Mutating a nanobody against a TIGR04076 family protein

The surface that this nanobody covered on its target, a TIGR04076 family protein, was made mostly of beta strands, with a few loop residues alongside. It offered a mixture of charged side chains, hydrophobic patches and backbone groups available for hydrogen bonding.

The target sequence was: MAHYADTSVNSLEGDTFQLYDLRIEVVCPPGERIMCGAKEGDYFTLEGEMLYLPPGQGISIYSLGAVLPLLAAKQRMTSKNDWMSTDADVACPDPNCPSRLRIVRTGVRTFKHGDTTVVPLHPKGPAKE

The starting nanobody was: EVQLVESGGGLVQPGGSLRLSCAASGFDLSRYIISWVRQAPGKGLEWIGRIDFEGDLKYNPSLKSLVTISRDNSKNTLYLQMNSLRAEDTATYYCARGLITAGPGEISPKDVAYWGQGTTVTVSS

Folding the sequences together gives this model.
Amino acid sequence: MAHYADTSVNSLEGDTFQLYDLRIEVVCPPGERIMCGAKEGDYFTLEGEMLYLPPGQGISIYSLGAVLPLLAAKQRMTSKNDWMSTDADVACPDPNCPSRLRIVRTGVRTFKHGDTTVVPLHPKGPAKE
Amino acid sequence: EVQLVESGGGLVQPGGSLRLSCAASGFDLSRYIISWVRQAPGKGLEWIGRIDFEGDLKYNPSLKSLVTISRDNSKNTLYLQMNSLRAEDTATYYCARGLITAGPGEISPKDVAYWGQGTTVTVSS
Repeated sequence: MAHYADTSVNSLEGDTFQLYDLRIEVVCPPGERIMCGAKEGDYFTLEGEMLYLPPGQGISIYSLGAVLPLLAAKQRMTSKNDWMSTDADVACPDPNCPSRLRIVRTGVRTFKHGDTTVVPLHPKGPAKE
Repeated sequence: EVQLVESGGGLVQPGGSLRLSCAASGFDLSRYIISWVRQAPGKGLEWIGRIDFEGDLKYNPSLKSLVTISRDNSKNTLYLQMNSLRAEDTATYYCARGLITAGPGEISPKDVAYWGQGTTVTVSS
């Protein structure tokens, strides 16, 4: 009788994790003009690990590049004391453009570990013998 | 699939009350920011209020005394209670997911990621 994985932990509930869904909006300070081709109110979302754009809307490749490193971090539930929990705005990479991308957590999505990767959540211990 | 279905609209006399419902399917409504918005005939979208995934409520200040948002998690349903209705409250009312505007400014339809077909309220004597 072999114990290949410890299934005594609440496997269905203990097999899950949560990520925030996100909405990323172009915002501009009052009275300023956006110089990078984006329009105020343009947005995209992360729903789980998928990025969605409104039909027919583009996104500046440079602005996307600036925000991408933060998106996975913003989706993770870290310490409430982490600056990732408080800071939302990312500046446009063009130093002449006053626009910002504002990252907002819009919901909490539950995932099952086994649906997202083939790597076991709990590696099997050495077999006896 | 994400779906939002509004109901409870109808004809009501001035001074009357209505409770609108928003039944969600394909997601857990209690885990998302959900807003109520409305559109009067010939006008743009107006933000009414929202509830977030921590249960915090915010309302449009001009409507705050007239409306109450609540949620029944066991039915995956959001409610909008409206009191002391006036002719100017005649509109189609929508619930929306993914709208983060929390102020009296106008909303473009493109700013709403998910919304229902709406329920129409007519206030007429």

All structures were computer models, and every effect on binding was predicted from them rather than measured. Residues were numbered sequentially along each chain, not by an antibody scheme.

At the start, the nanobody's CDR1 and CDR2 met the target around the strand from Arg105 to Val108, while CDR3 reached target Arg23, Tyr43 and Glu47. Each candidate was made from the best design so far, the parent, and compared with it.

The first candidate carried I33L/L57T/P109R, and predicted affinity fell sharply. In CDR1, Ile33 had rested against target Thr106 and shared a backbone-to-backbone hydrogen bond with it, whereas the nanobody's Leu57 and Pro109 had no lasting contacts. The mutant could not be placed reliably on the target, so there were no new contacts to explain the loss.

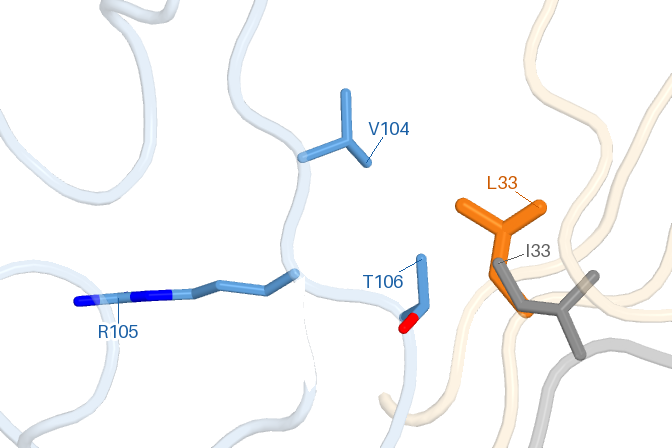
I33L is shown near target Val104, Arg105 and Thr106, with the old side chain gray, the new one orange and the target residues blue. In every panel, a dashed line is a polar contact in that particular model; the description keeps to bonds found in a majority of the models.

With R31T/K110I/D111V, predicted affinity fell a long way. The nanobody's Arg31 had paired backbones with target Val108. In CDR3, Lys110 had formed a salt bridge with target Asp42, and the backbone of Asp111 had bonded to target Arg23. Isoleucine could not supply that salt bridge, which may have contributed, but no dependable binding mode emerged.

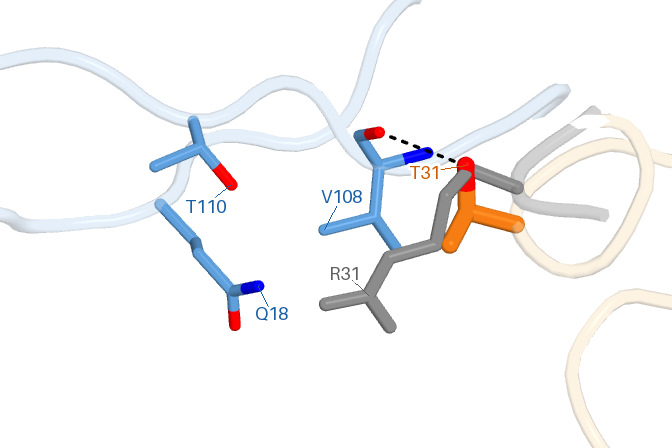
R31T is shown with target Gln18, Val108 and Thr110.

Next came F53H/R97T/Y114D, which brought a steep fall in predicted affinity. Phe53 in CDR2 had lain across target Tyr20 and the neighboring strand, and Tyr114 in CDR3 had hydrogen-bonded to target Glu47. Removing the nanobody's Arg97 might have eased repulsion from target Arg109, but histidine offered less hydrophobic surface, and aspartate risked a new repulsion from Glu47. The modelled complex was too uncertain to check either idea.

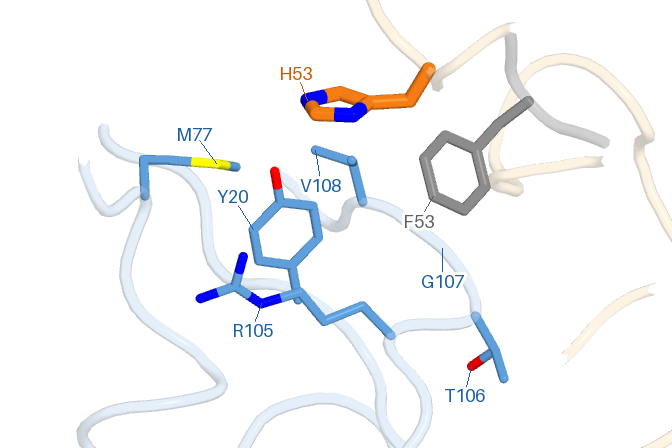
F53H is shown with target Tyr20, Met77 and Arg105 through Val108.

For Y32G/D111S, predicted affinity fell far below the parent's. Tyr32 in CDR1 had hydrogen-bonded to target Asp21 and leaned on target Gly107, while Asp111 in CDR3 had used its backbone to hold target Arg23. Glycine removed the whole ring and may have loosened the loop. No convincing complex formed, and the starting design remained the parent.

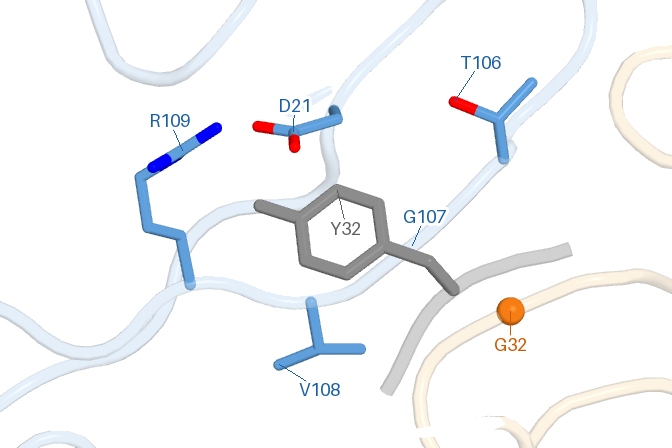
Y32G is shown with target Asp21 and Thr106 through Arg109.

The CDR3 pair D111S/V112A made predicted affinity rise, and this candidate became the parent. Ser111 kept the backbone bond to target Arg23, and Ala112, like the valine before it, only grazed target Tyr43, so the contacts did not explain the gain. Serine's acceptability here did suggest that Y32G had been the main problem in the previous candidate.

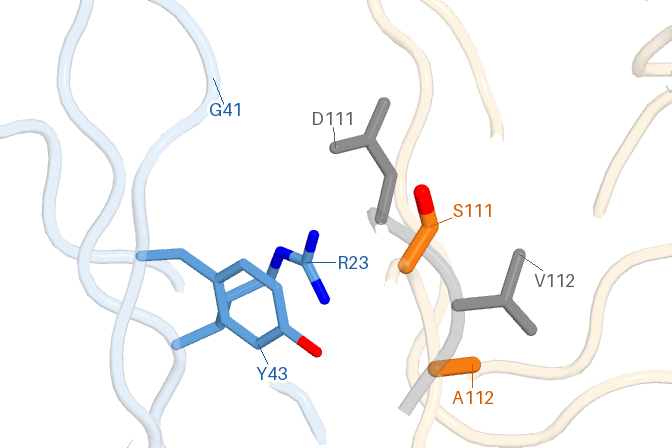
D111S/V112A is shown with target Arg23, Gly41 and Tyr43.

When R31V/Y32H/K110F was introduced, predicted affinity fell heavily. In the parent's CDR1, Arg31 had held target Val108 and Tyr32 had touched target Gly107. The nanobody's Lys110 had bonded to target Tyr43 through its backbone and also reached the backbone of target Pro55. A phenylalanine side chain could not donate that second hydrogen bond, one possible reason why the candidate found no settled position.

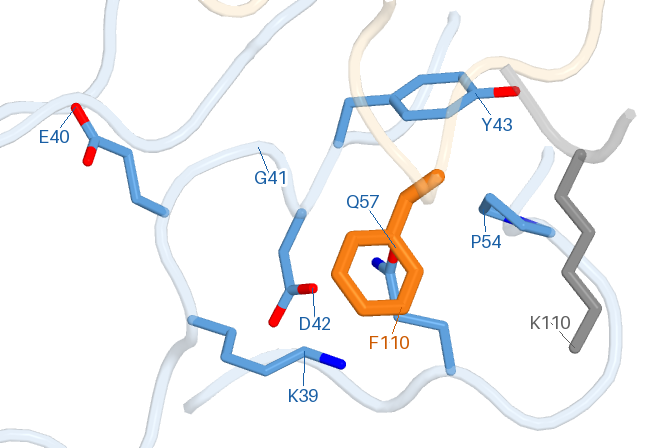
K110F is overlaid on the parent's pose, near target Asp42, Tyr43, Pro54 and Gln57.

L99H/Y114W, both in CDR3, gave a large fall in predicted affinity. Leu99 had only brushed target Arg23, while Tyr114 had both pressed against and bonded to target Glu47. Tryptophan preserved aromatic character but added bulk and lacked the hydroxyl, so it may have fitted poorly. Without a trustworthy model of the complex, the histidine was also a suspect.

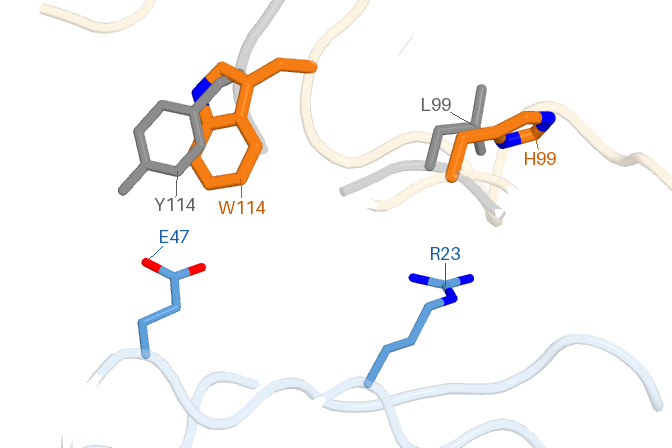
L99H/Y114W is shown with target Arg23 and Glu47.

In CDR1, R31G/Y32L followed, and predicted affinity fell markedly. The original pair had sat against target Val108 and Gly107, and the mutant had no clear placement. Glycine could in principle have kept the backbone bond to Val108, but extra flexibility and the loss of the adjacent ring plausibly undermined this part of the loop.

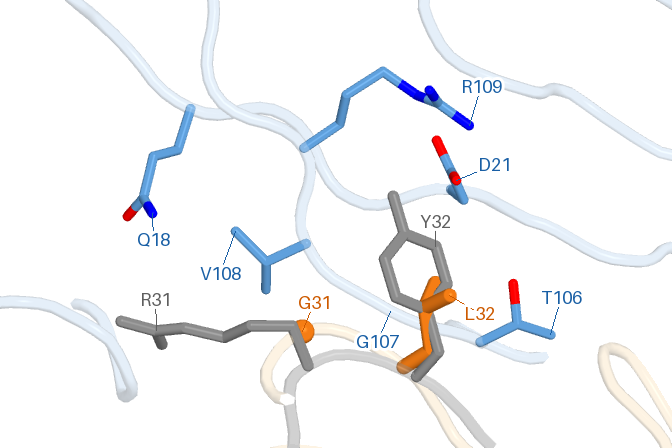
R31G/Y32L is shown with target Gln18, Asp21 and Thr106 through Arg109.

The candidate bearing F53Y/Y114K saw its predicted affinity fall steeply. One mutation added a hydroxyl to the CDR2 ring lying against target Tyr20 and the strand, and the other replaced the CDR3 ring beside target Glu47. Lysine might have seemed a natural partner for glutamate, but no reliable complex appeared to support such a pairing, and the parent stayed.

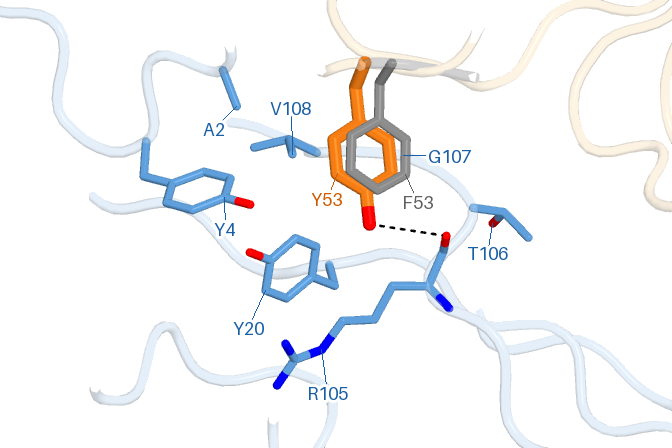
F53Y is shown with target Ala2, Tyr4, Tyr20 and Arg105 through Val108.

With I100V/K110R in CDR3, predicted affinity rose, and both mutations were carried forward. Ile100 had touched target Arg23, Val104 and Thr106, whereas the smaller valine kept only Val104. Arg110 preserved lysine's bonds to target Tyr43 and the backbone of target Pro55. Its broad guanidinium group may have met that backbone at a better angle, although neither mutation was tested alone.

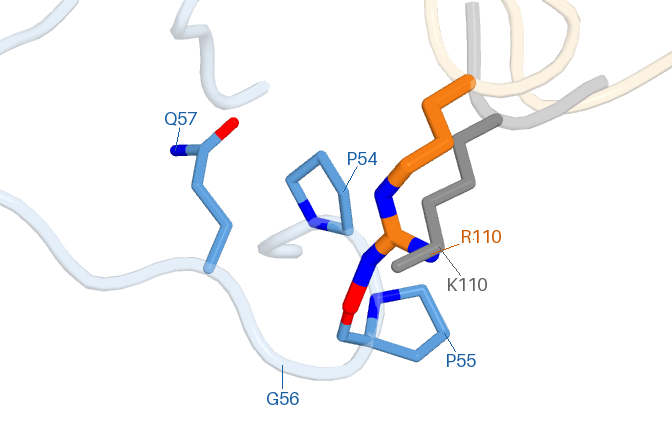
K110R is shown with target Pro54, Pro55, Gly56 and Gln57.

The next candidate, I33L/P104E/A112V, fell in predicted affinity. Leu33 in CDR1 retained isoleucine's contacts with target Thr106. In CDR3, Pro104 had skimmed target Glu40, but glutamate made no stable contact, perhaps because the two acids repelled. The restored Val112 hardly met the target, and the backbone bond from the nanobody's Gly98 to target Arg23 disappeared.

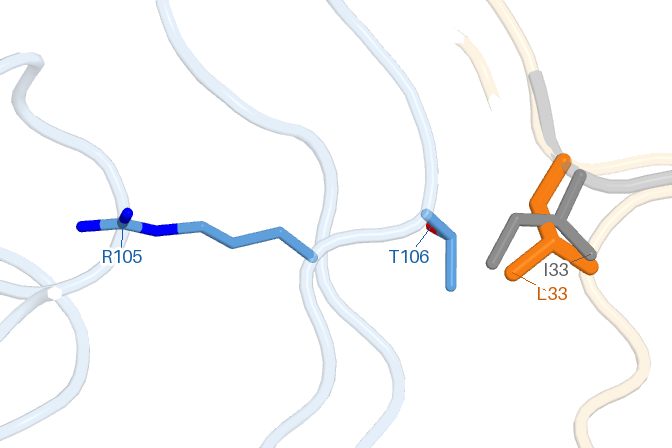
I33L is shown with target Arg105 and Thr106.

G105T/P109R/A113P, all in CDR3, produced a rise in predicted affinity and became the new parent. Thr105 settled against target Glu40, where glycine had made no lasting contact, and Pro113 turned alanine's glancing touch on target Tyr43 into real packing. Proline often sits well against aromatic rings and may also have stiffened the loop. The nanobody's position 109 had no regular partner before or after, so its contribution was unclear.

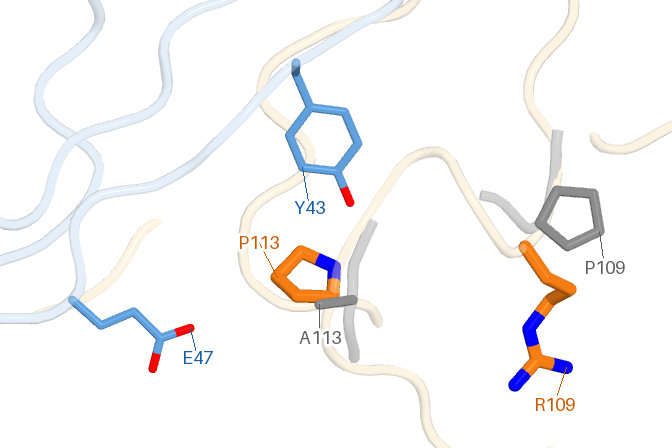
P109R/A113P is shown with target Tyr43 and Glu47.

After F53L/T105R/S111L, predicted affinity fell. Leu53 kept most of the CDR2 ring's contacts but no longer reached target Val108. In CDR3, the new Arg105 traded packing against target Glu40 for a salt bridge with target Glu25, while coming close to the positive target Arg23. The nanobody's Leu111 kept its backbone bond and added contact with target Gly41. Apparently the new interactions did not repay the lost packing and possible repulsion.

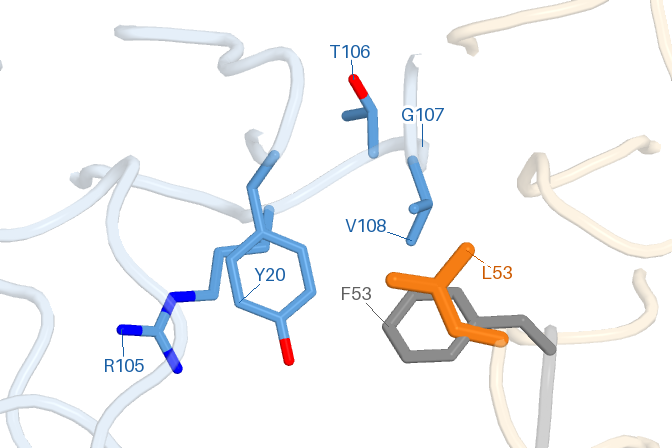
F53L is shown with target Tyr20 and Arg105 through Val108.

R31N/T101S/A112V also led to a fall in predicted affinity. The mutated positions revealed little: Asn31 held target Val108 as arginine had, position 101 stayed without a steady partner, and position 112 remained marginal. Elsewhere, the nanobody's Arg97 lost a salt bridge that it had made with target Glu47 in the parent, and Gly98 again lost its bond to target Arg23. Val112 may have disturbed the remodelled CDR3, though it had coexisted with that bond in the starting design.

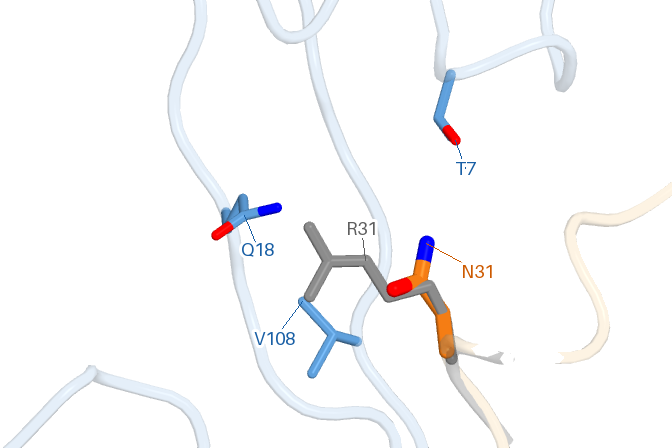
R31N is shown with target Thr7, Gln18 and Val108.

For I33Y/R110N, predicted affinity fell below the parent's. Tyr33 maintained the CDR1 contacts with target Thr106. In CDR3, Asn110 kept the backbone bond to target Tyr43 but lost the one to target Pro55, probably because it lacked the reach of lysine or arginine. The nanobody's Thr105 also came away from target Glu40.

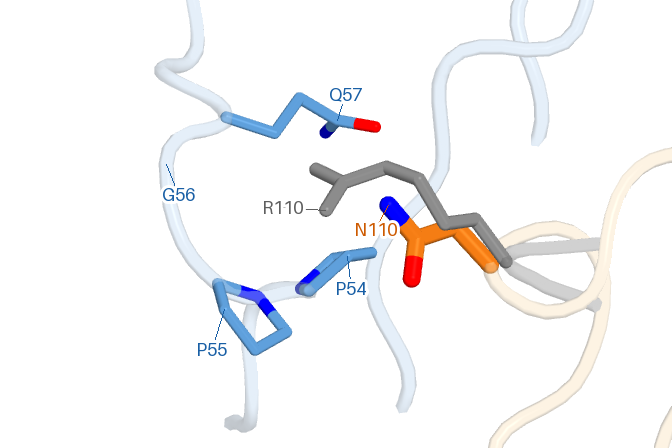
R110N is shown with target Pro54 through Gln57.

The combination R31F/S111D made predicted affinity fall sharply. The nanobody's Phe31 still paired with target Val108, and its Asp111 still bonded to target Arg23. The visible loss lay elsewhere, between Thr105 in CDR3 and target Glu40, and the contacts did not account for so large a drop.

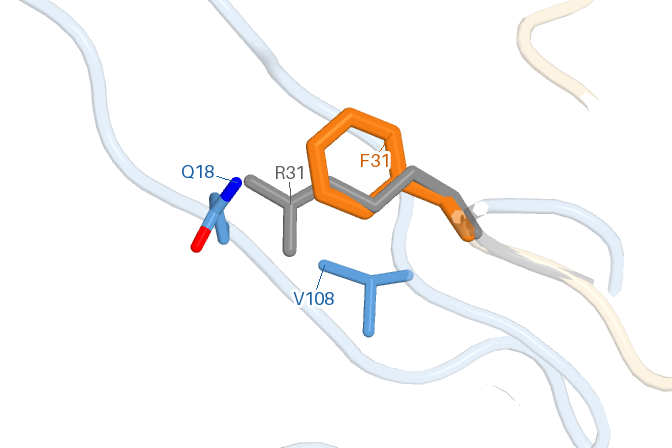
R31F is shown with target Gln18 and Val108.

When CDR3 received T105S/S111E, predicted affinity fell. Ser105 lost threonine's hold on target Glu40, suggesting that the extra methyl group had mattered. Glu111 kept serine's backbone bond to target Arg23 but gained no salt bridge, despite their opposite charges.

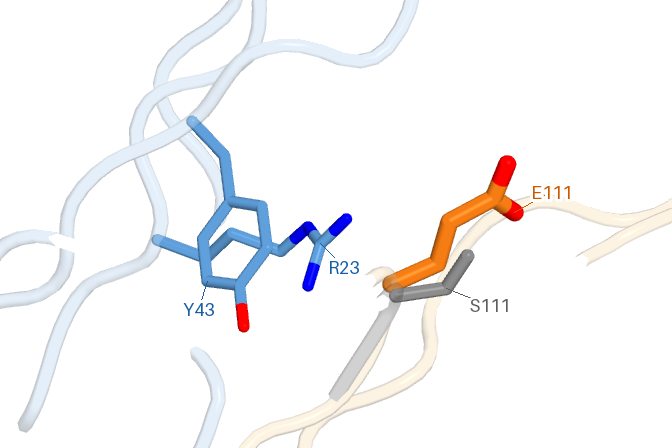
S111E is shown with target Arg23 and Tyr43.

With Y32N/S111I, predicted affinity fell by a wide margin. Tyr32 in CDR1 had bonded to target Asp21 and packed against both it and target Gly107, whereas the shorter asparagine scarcely reached either, a plausible source of the loss. In CDR3, Ile111 preserved the backbone bond to target Arg23, but Thr105 again parted from target Glu40.

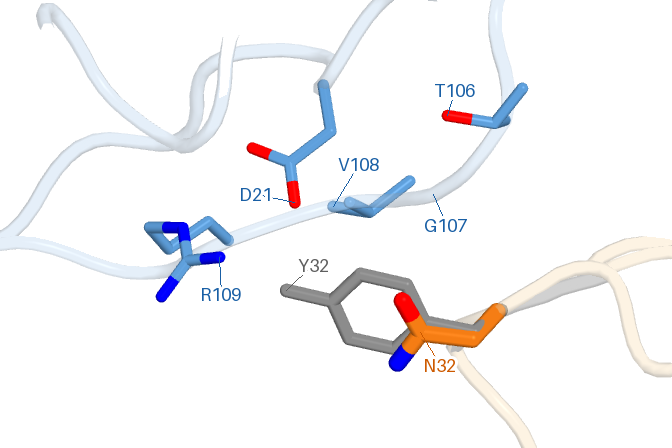
Y32N is shown with target Asp21 and Thr106 through Arg109.

The best design overall therefore carried I100V/G105T/P109R/K110R/D111S/V112A/A113P, all in CDR3. Its predicted affinity had risen far above that of the start, and its interface was modelled with confidence.

Its sequence was: EVQLVESGGGLVQPGGSLRLSCAASGFDLSRYIISWVRQAPGKGLEWIGRIDFEGDLKYNPSLKSLVTISRDNSKNTLYLQMNSLRAEDTATYYCARGLVTAGPTEISRRSAPYWGQGTTVTVSS

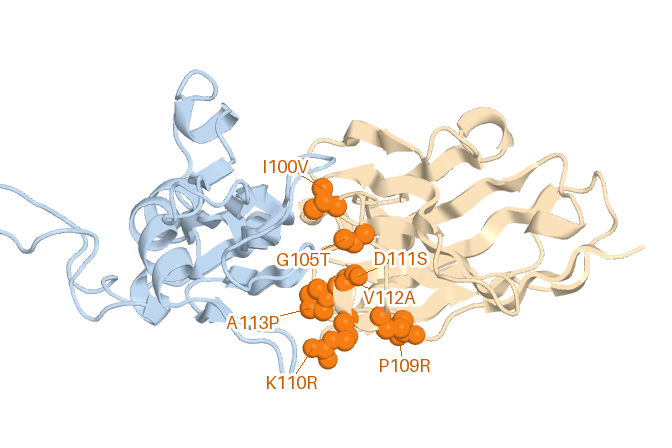
The whole final complex is shown with the target pale blue, the nanobody pale orange and the side chains that differ from the start as orange spheres.

Taken together, the predictions favored keeping the CDR1 and CDR2 grip on the target strand. The nanobody's Arg31 and Ile33 paired backbones with target Val108 and Thr106, its Tyr32 offered a ring and a hydroxyl to target Asp21, and its Phe53 spread a hydrophobic ring over target Tyr20 and the strand. At the ends of CDR3, Arg97 and Tyr114 held target Glu47.

Within CDR3, the predictions favored a compact valine at 100 against target Val104, proline at 104 and threonine at 105 against target Glu40, and proline at 113 against target Tyr43. They also favored a long hydrogen-bond donor at 110 to reach the backbone of target Pro55, and small side chains at 111 and 112 near target Arg23. Because the mutations came in groups, these individual preferences remained inferences. The predictions went against candidates that replaced the nanobody's residues 31 to 33 or its rings at 53 and 114, shortened the donor at 110, or put an acidic or bulky residue at 111, even when the mutated residues kept their backbone bonds.